Nanobody mutations at the RelE toxin interface

An arginine in a surface loop marked this site on the addiction module toxin RelE, alongside a nonpolar patch of isoleucine, leucine and phenylalanine. All structures and changes in binding described here were computed, not measured.

Target sequence: MRIYSKSTLIEFWKKNPKSEKQLRAFYSIIKNTEFKNSNEVIALFNTADVVKDGKIIFNICRNDFRLIVKFNYQKHAAFIRFIGTHKEYDKLNIESL

Starting nanobody: EVQLLESGGGEVQPGGSLRLSCAASGFTISNSIMSWYRQAPGKQREWVSTIHPGGTPYYAESVKGRFTISRDNAKNTLYLQMSSLRAEDTAVYYCARMKLGPGSQLGFIEGVVWGQGTLVTVKP

Computed backbone of the complex, before any changes:
Amino acid sequence: MRIYSKSTLIEFWKKNPKSEKQLRAFYSIIKNTEFKNSNEVIALFNTADVVKDGKIIFNICRNDFRLIVKFNYQKHAAFIRFIGTHKEYDKLNIESL
Amino acid sequence: EVQLLESGGGEVQPGGSLRLSCAASGFTISNSIMSWYRQAPGKQREWVSTIHPGGTPYYAESVKGRFTISRDNAKNTLYLQMSSLRAEDTAVYYCARMKLGPGSQLGFIEGVVWGQGTLVTVKP
């Protein structure tokens, strides 16, 4: 799938080096795979939560970070909507992302 | 060094069967998420099946009931038993290893290694 954008992930792991290995793996898997629906995504990322509007919430470094990605399976695209600490995540309105 | 070597591809008739193998070295397959992917000509690589360290299998809807993922921990080898093959199953099949982070057995993937692939051709 096309990811919009890799630079968002790179900027985050430069500031948060412990996240680099998992974010690189996430990017590599999504970039190199066509997922047809959310069930295929969570078969790999089984701690992820499926929410409204094609969004999936991923846990990065156990509970340290949250990654929210909006998937358009028909357009073969994944849009990074949020990446941050769980404290920053707890302050979000996910519906507005 | 982590290596994955797929084998068992070939030509089959519609409705036929094949068993793919993925010999793993440099790691213990029961400690990783192991997957099969496939790529048809002109298409992107698509997910086919996954087996988690605990042995739980998952399948793409298009292959459920026809394909079975399994592993032999003693041989350090992953398998895909394919049956009721169709023309749309024609693809290069890739084995993939997804490394789990320290102390995590569930969903914290830190790296991925792809095999070189094995070609499966289902005749029209």

Numbering runs sequentially along each chain, without an antibody scheme. Initially, the nanobody's CDR3 covered target Arg62 and the patch of Ile29, Leu44 and Phe45. CDR2 sat around target Ala43, and the framework reached target Thr33, Glu34 and Lys36. Each design was built on the best one so far, called the baseline, and compared with it. All mutations were in the nanobody.

Design 1. Gly107Asp+Ile109Met was predicted to impair binding severely. In CDR3, the Gly107 backbone had hydrogen-bonded to target Asn46, while Ile109 rested on target Ile29 and Phe45. The mutant could not be placed reliably, so its contacts were unknown, and either mutation could have been responsible.

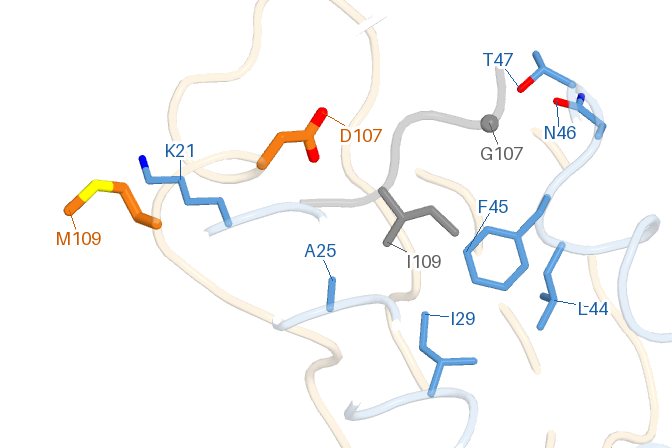
Gly107Asp+Ile109Met laid onto the baseline pose, with old side chains gray, new ones orange and target residues, including Ile29, Phe45 and Asn46, blue. Dashes in these pictures mark polar contacts in a single prediction; some don't hold up in repeat predictions, and the text doesn't count them.

Design 2. Predicted binding after Ser35Asp+Gly111Trp was much weaker. Ser35 in CDR1 had grazed target Leu44, and Gly111 in CDR3 had brushed target Ala25. No convincing complex emerged, perhaps because a charge sat poorly beside leucine or the tryptophan lacked room.

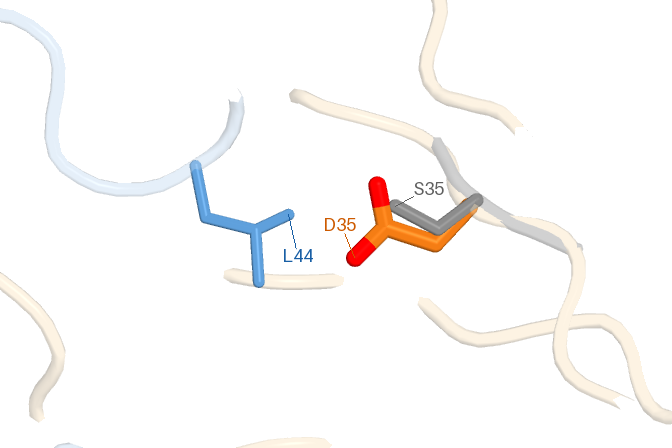
Ser35Asp overlaid on the baseline pose beside target Leu44.

Design 3. The Gly103Tyr+Glu110Gln mutations badly compromised modelled affinity. Within CDR3, Gly103 had made a backbone hydrogen bond to target Arg62, and Glu110 had lain against target Lys21 and Gln22. The new binding mode was uncertain. Losing glycine's flexibility or the negative charge near lysine could have hurt.

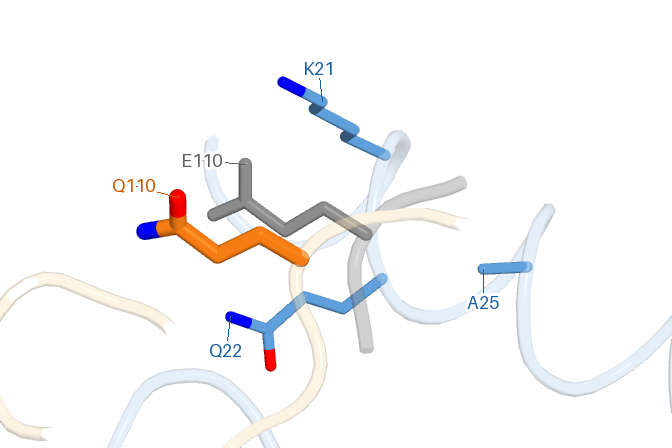
Glu110Gln with target Lys21, Gln22 and Ala25.

Design 4. Carrying Leu106Phe+Gly111Val, the modelled complex appeared far less stable than the baseline. Both CDR3 positions had made only glancing contact, Leu106 with target Asn46 and Thr47, and Gly111 with target Ala25. The mutant had no dependable pose. As in design 2, a side chain at position 111 may have crowded the loop.

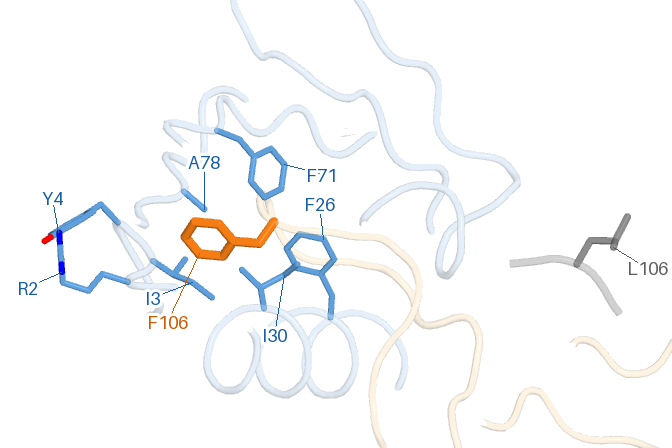
Leu106Phe superimposed on the baseline pose, with target residues including Tyr4, Phe26 and Ile30.

Design 5. Relative to the baseline, Gly103Ser+Glu110Met greatly weakened the predicted association. With placement unresolved, neither the backbone bond to target Arg62 nor the packing against target Lys21 and Gln22 could be confirmed. Serine is small, so bulk at position 103 seemed an unlikely common explanation for this result and design 3.

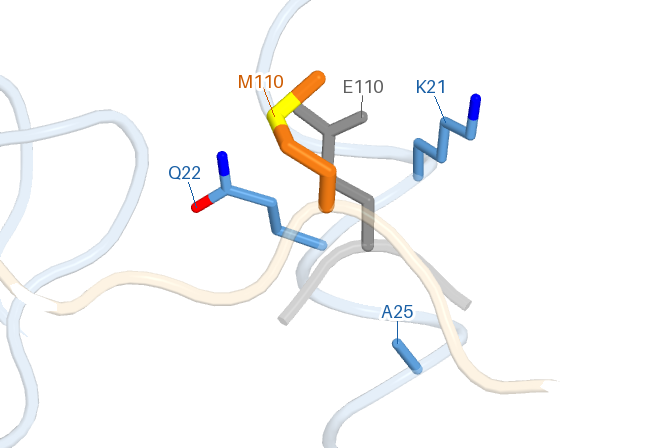
Glu110Met beside target Lys21, Gln22 and Ala25.

Design 6. Gly107Asp+Phe108His came out as a predicted impairment. Asp107 traded glycine's backbone bond to target Asn46 for hydrogen bonds to target Thr47 and Asn59. Next along CDR3, Phe108 had packed against target Gln22, Asn59 and Arg62, whereas histidine met Gln22, Cys61 and Arg62 and bonded to the Arg62 backbone. The new bonds may not have repaid the cost of stripping water from polar groups.

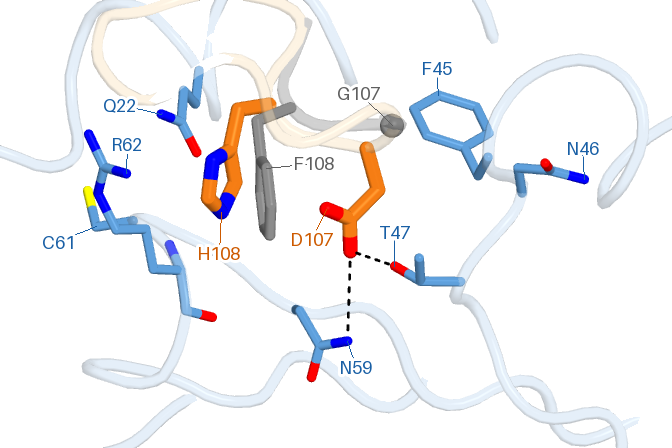
Gly107Asp+Phe108His among target Gln22, Thr47, Asn59 and Arg62.

Design 7. Binding after Tyr58Ser+Glu110Thr was computed to be far weaker. Tyr58 in CDR2 had covered target Ala43, and Glu110 had reached target Lys21 and Gln22. Shorter side chains plausibly fell short of those partners, though there was no trustworthy structure to check.

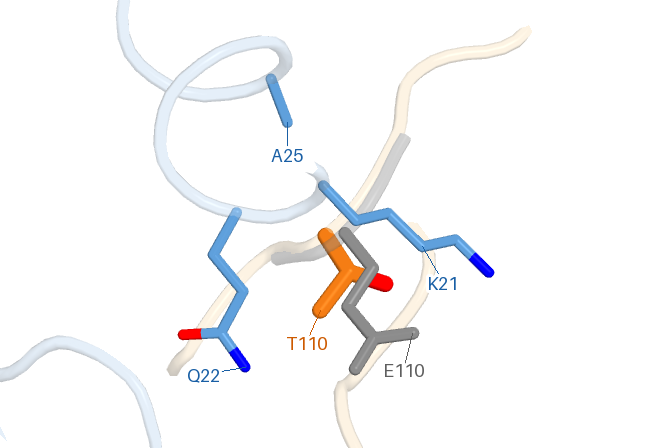
Glu110Thr near target Lys21, Gln22 and Ala25.

Design 8. The Gly54Asp+Leu106Met mutations greatly boosted predicted affinity, and this became the baseline. Met106 settled against target Asn46, which leucine had only skimmed. Position 54 in CDR2 had no lasting target contact before or after. The flexible methionine may have fitted better, or the aspartate may have attracted this lysine-rich target from a distance.

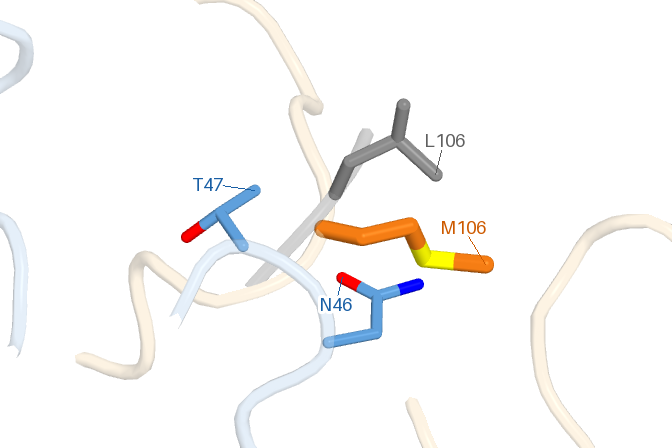
Leu106Met with target Asn46 and Thr47.

Design 9. With Thr50Asp+Glu110Tyr, the computed complex looked much less stable than the new baseline. Thr50 in CDR2 had leaned on target Leu44, and Glu110 on target Lys21. No clear pose remained. A carboxylate facing leucine and the loss of one facing lysine were both plausible costs.

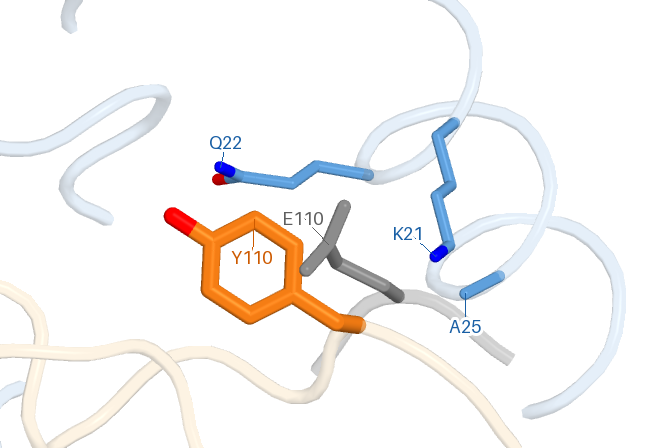
Glu110Tyr alongside target Lys21, Gln22 and Ala25.

Design 10. Ser32Asp+Met106Pro strengthened the predicted association and was carried forward. Position 32 in CDR1 made no consistent target contact either way, and Pro106 only grazed target Asn46, where methionine had packed. The contacts did not explain the gain, though a stiffer loop or longer-range charge attraction might have.

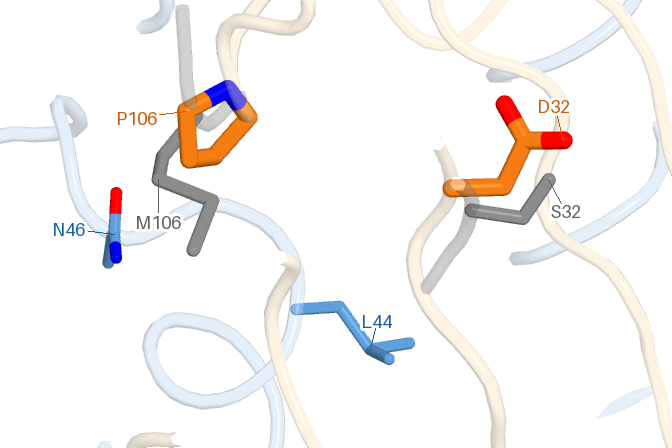
Ser32Asp+Met106Pro with target Leu44 and Asn46.

Design 11. For Phe108Gln+Ile109Val, the prediction was a large impairment. Gln108 stayed against target Arg62 and bonded to the backbones of target Asn59 and Arg62, but left target Gln22. Val109 kept target Ile29 while exchanging Phe45 for Ala25. Nanobody Gly103 also regained its bond to target Arg62, so the lost nonpolar packing apparently outweighed the added hydrogen bonding.

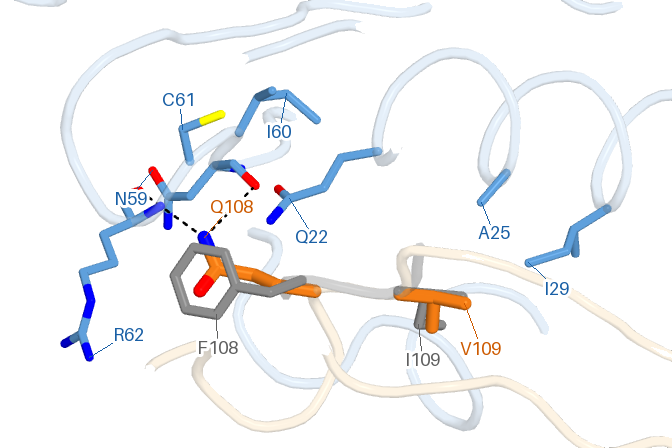
Phe108Gln+Ile109Val among target Ala25, Ile29, Asn59 and Arg62.

Design 12. Modelled binding after Ile109His+Glu110Trp was much weaker. The original residues had engaged target Ile29, Phe45 and Lys21, but the mutant found no settled position. A polar ring may have suited the nonpolar patch poorly, and tryptophan offered the lysine no opposite charge.

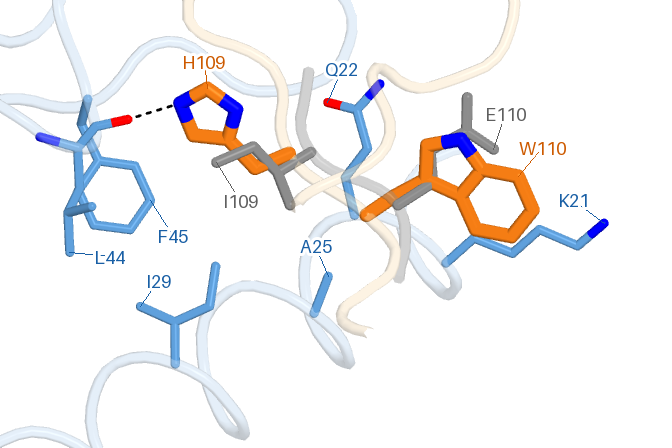
Ile109His+Glu110Trp with target Lys21, Ile29 and Phe45.

Design 13. The Tyr58Phe+Phe108Tyr mutations left predicted affinity about the same, and the baseline stood. Phe58 still covered target Ala43, while Tyr108 kept target Gln22 and Arg62 and added Asn59. At both positions, the ring seemed to matter more than the hydroxyl.

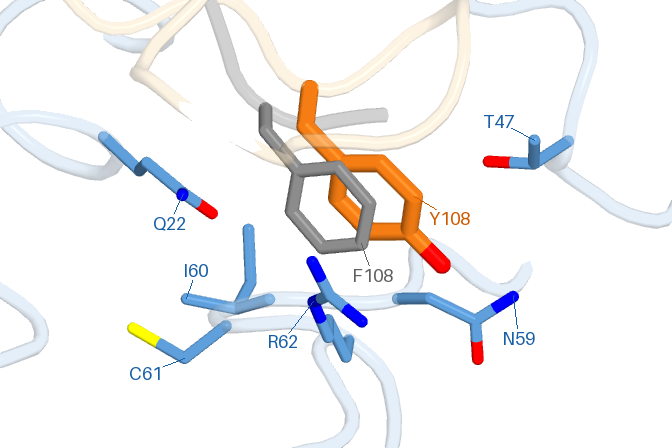
Phe108Tyr beside target Gln22, Asn59 and Arg62.

Design 14. Carrying Ser35His+Gln105Trp, the complex was predicted to be far less stable. Ser35 had lightly touched target Leu44, as Gln105 in CDR3 had target Arg62. No credible pose resulted. Together with design 2, this hinted that position 35 needed a small, neutral residue.

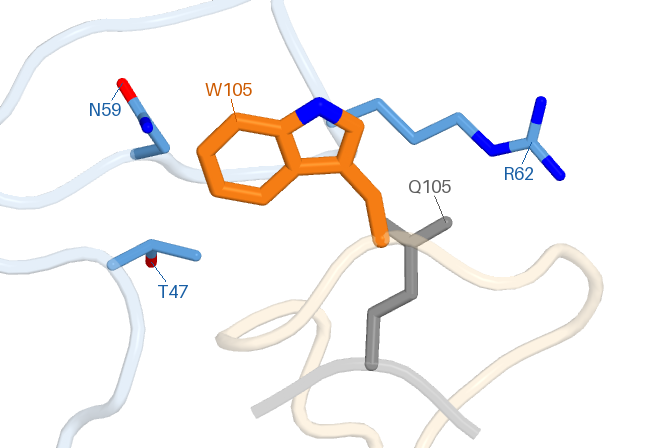
Gln105Trp near target Thr47, Asn59 and Arg62.

Design 15. Against the baseline, His52Leu+Tyr58Ile sharply weakened the computed association. His52 in CDR2 had hydrogen-bonded to the backbone of target Ala43 and rested on target Asn46. Leucine, whose side chain cannot make that bond, held no stable contact. Ile58 scarcely reached target Ala43, and nanobody Ile109 lost target Phe45, suggesting that the disturbance spread to CDR3.

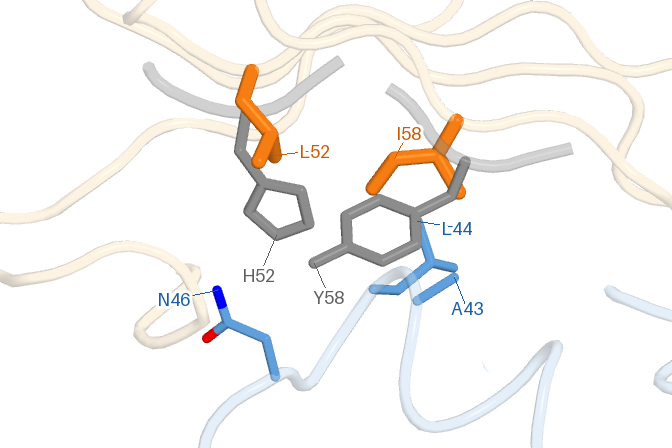
His52Leu+Tyr58Ile with target Ala43, Leu44 and Asn46.

Design 16. Gln105Gly+Pro106Gly was a predicted wash and was not kept. Faint contacts with target Arg62 and Asn46 disappeared at little apparent cost. This argued against proline's stiffness as the main reason for the gain in design 10.

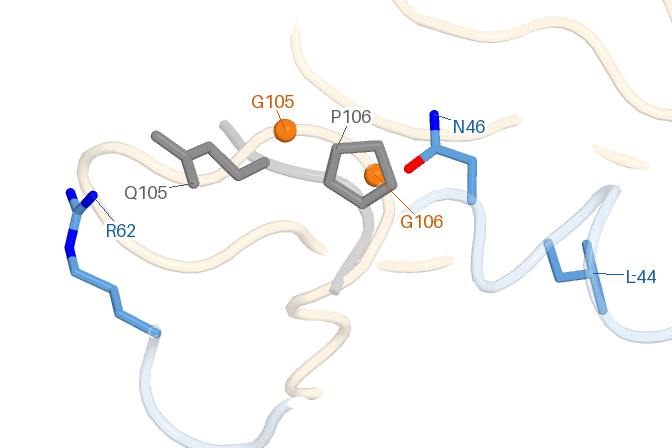
Gln105Gly+Pro106Gly near target Leu44, Asn46 and Arg62.

Design 17. Binding after Gly103Gln+Glu110Leu was expected to be far weaker. Gln103 made a backbone hydrogen bond to target Arg62, which the baseline's glycine only brushed. Leu110 lay against target Gln22, whereas glutamate had met Lys21. Losing the acid near that lysine was again a reasonable suspect.

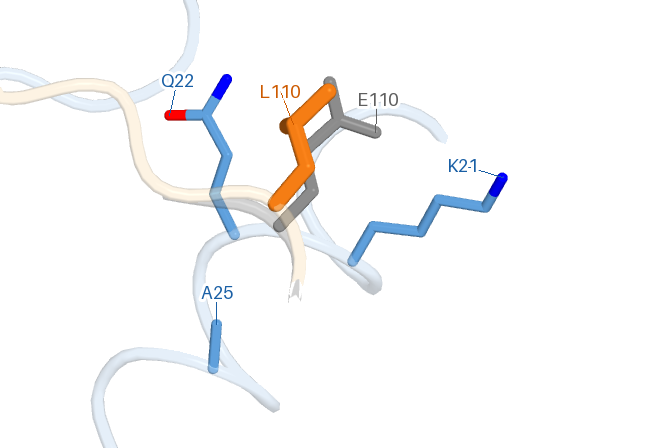
Glu110Leu with target Lys21, Gln22 and Ala25.

Design 18. The Gln105Tyr+Ile109Tyr mutations heavily compromised predicted affinity. Tyr105 lost a slight contact with target Arg62. Tyr109 retained target Ile29 and Phe45, packed against target Leu44 and bonded to its backbone, and nanobody Trp47 also reached that leucine. These richer contacts did not account for the loss, although fitting the larger ring may have strained the loop.

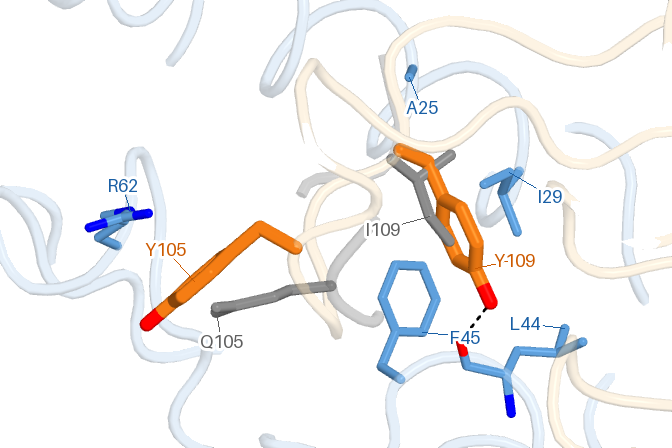
Gln105Tyr+Ile109Tyr among target Ile29, Leu44, Phe45 and Arg62.

Design 19. With Gly101His+Gln105Thr, the modelled complex appeared more stable than the baseline, and both mutations were kept. In CDR3, His101 lightly touched target Gln22 and Arg62, where glycine had made no regular contact. Thr105 gave up glutamine's brush with target Arg62, and nanobody Phe108 lost target Gln22. Histidine may have helped cover that edge, but such slight contacts explained little.

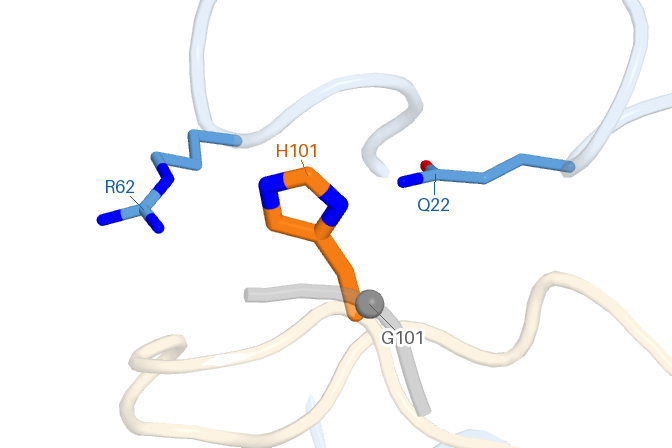
Gly101His with target Gln22 and Arg62.

Design 19 was the best overall, with a confidently modelled interface and far better predicted binding than the start. It carried Ser32Asp+Gly54Asp+Gly101His+Gln105Thr+Leu106Pro.

Final nanobody: EVQLLESGGGEVQPGGSLRLSCAASGFTISNDIMSWYRQAPGKQREWVSTIHPDGTPYYAESVKGRFTISRDNAKNTLYLQMSSLRAEDTAVYYCARMKLHPGSTPGFIEGVVWGQGTLVTVKP

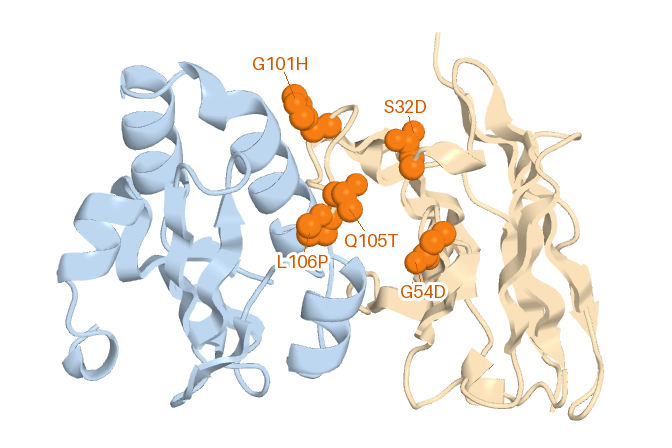
The whole final complex, with the target pale blue, the nanobody pale orange and side chains that differ from the start as orange spheres.

For this target, the predictions favored a CDR3 built around three side chains. These were phenylalanine or tyrosine at 108 against target Asn59 and Arg62, isoleucine at 109 on target Ile29, Leu44 and Phe45, and glutamate at 110 beside target Lys21. In CDR2, they favored Thr50 on target Leu44, His52 bonding to the target Ala43 backbone, and an aromatic ring at 58. The framework was never mutated, but it contributed packing through Tyr37 and Trp47, a backbone bond from Arg45 to target Glu34, and a salt bridge from Glu46 to target Lys36.

Predicted gains came at the margins, with aspartates at nanobody positions 32 and 54 and changes at 101, 105 and 106. The predictions disfavored replacing Ser35 or the glycines at 103, 107 and 111, and trading well-fitted nonpolar packing for extra hydrogen bonds. Because every design changed two residues, each single-position preference remained an inference.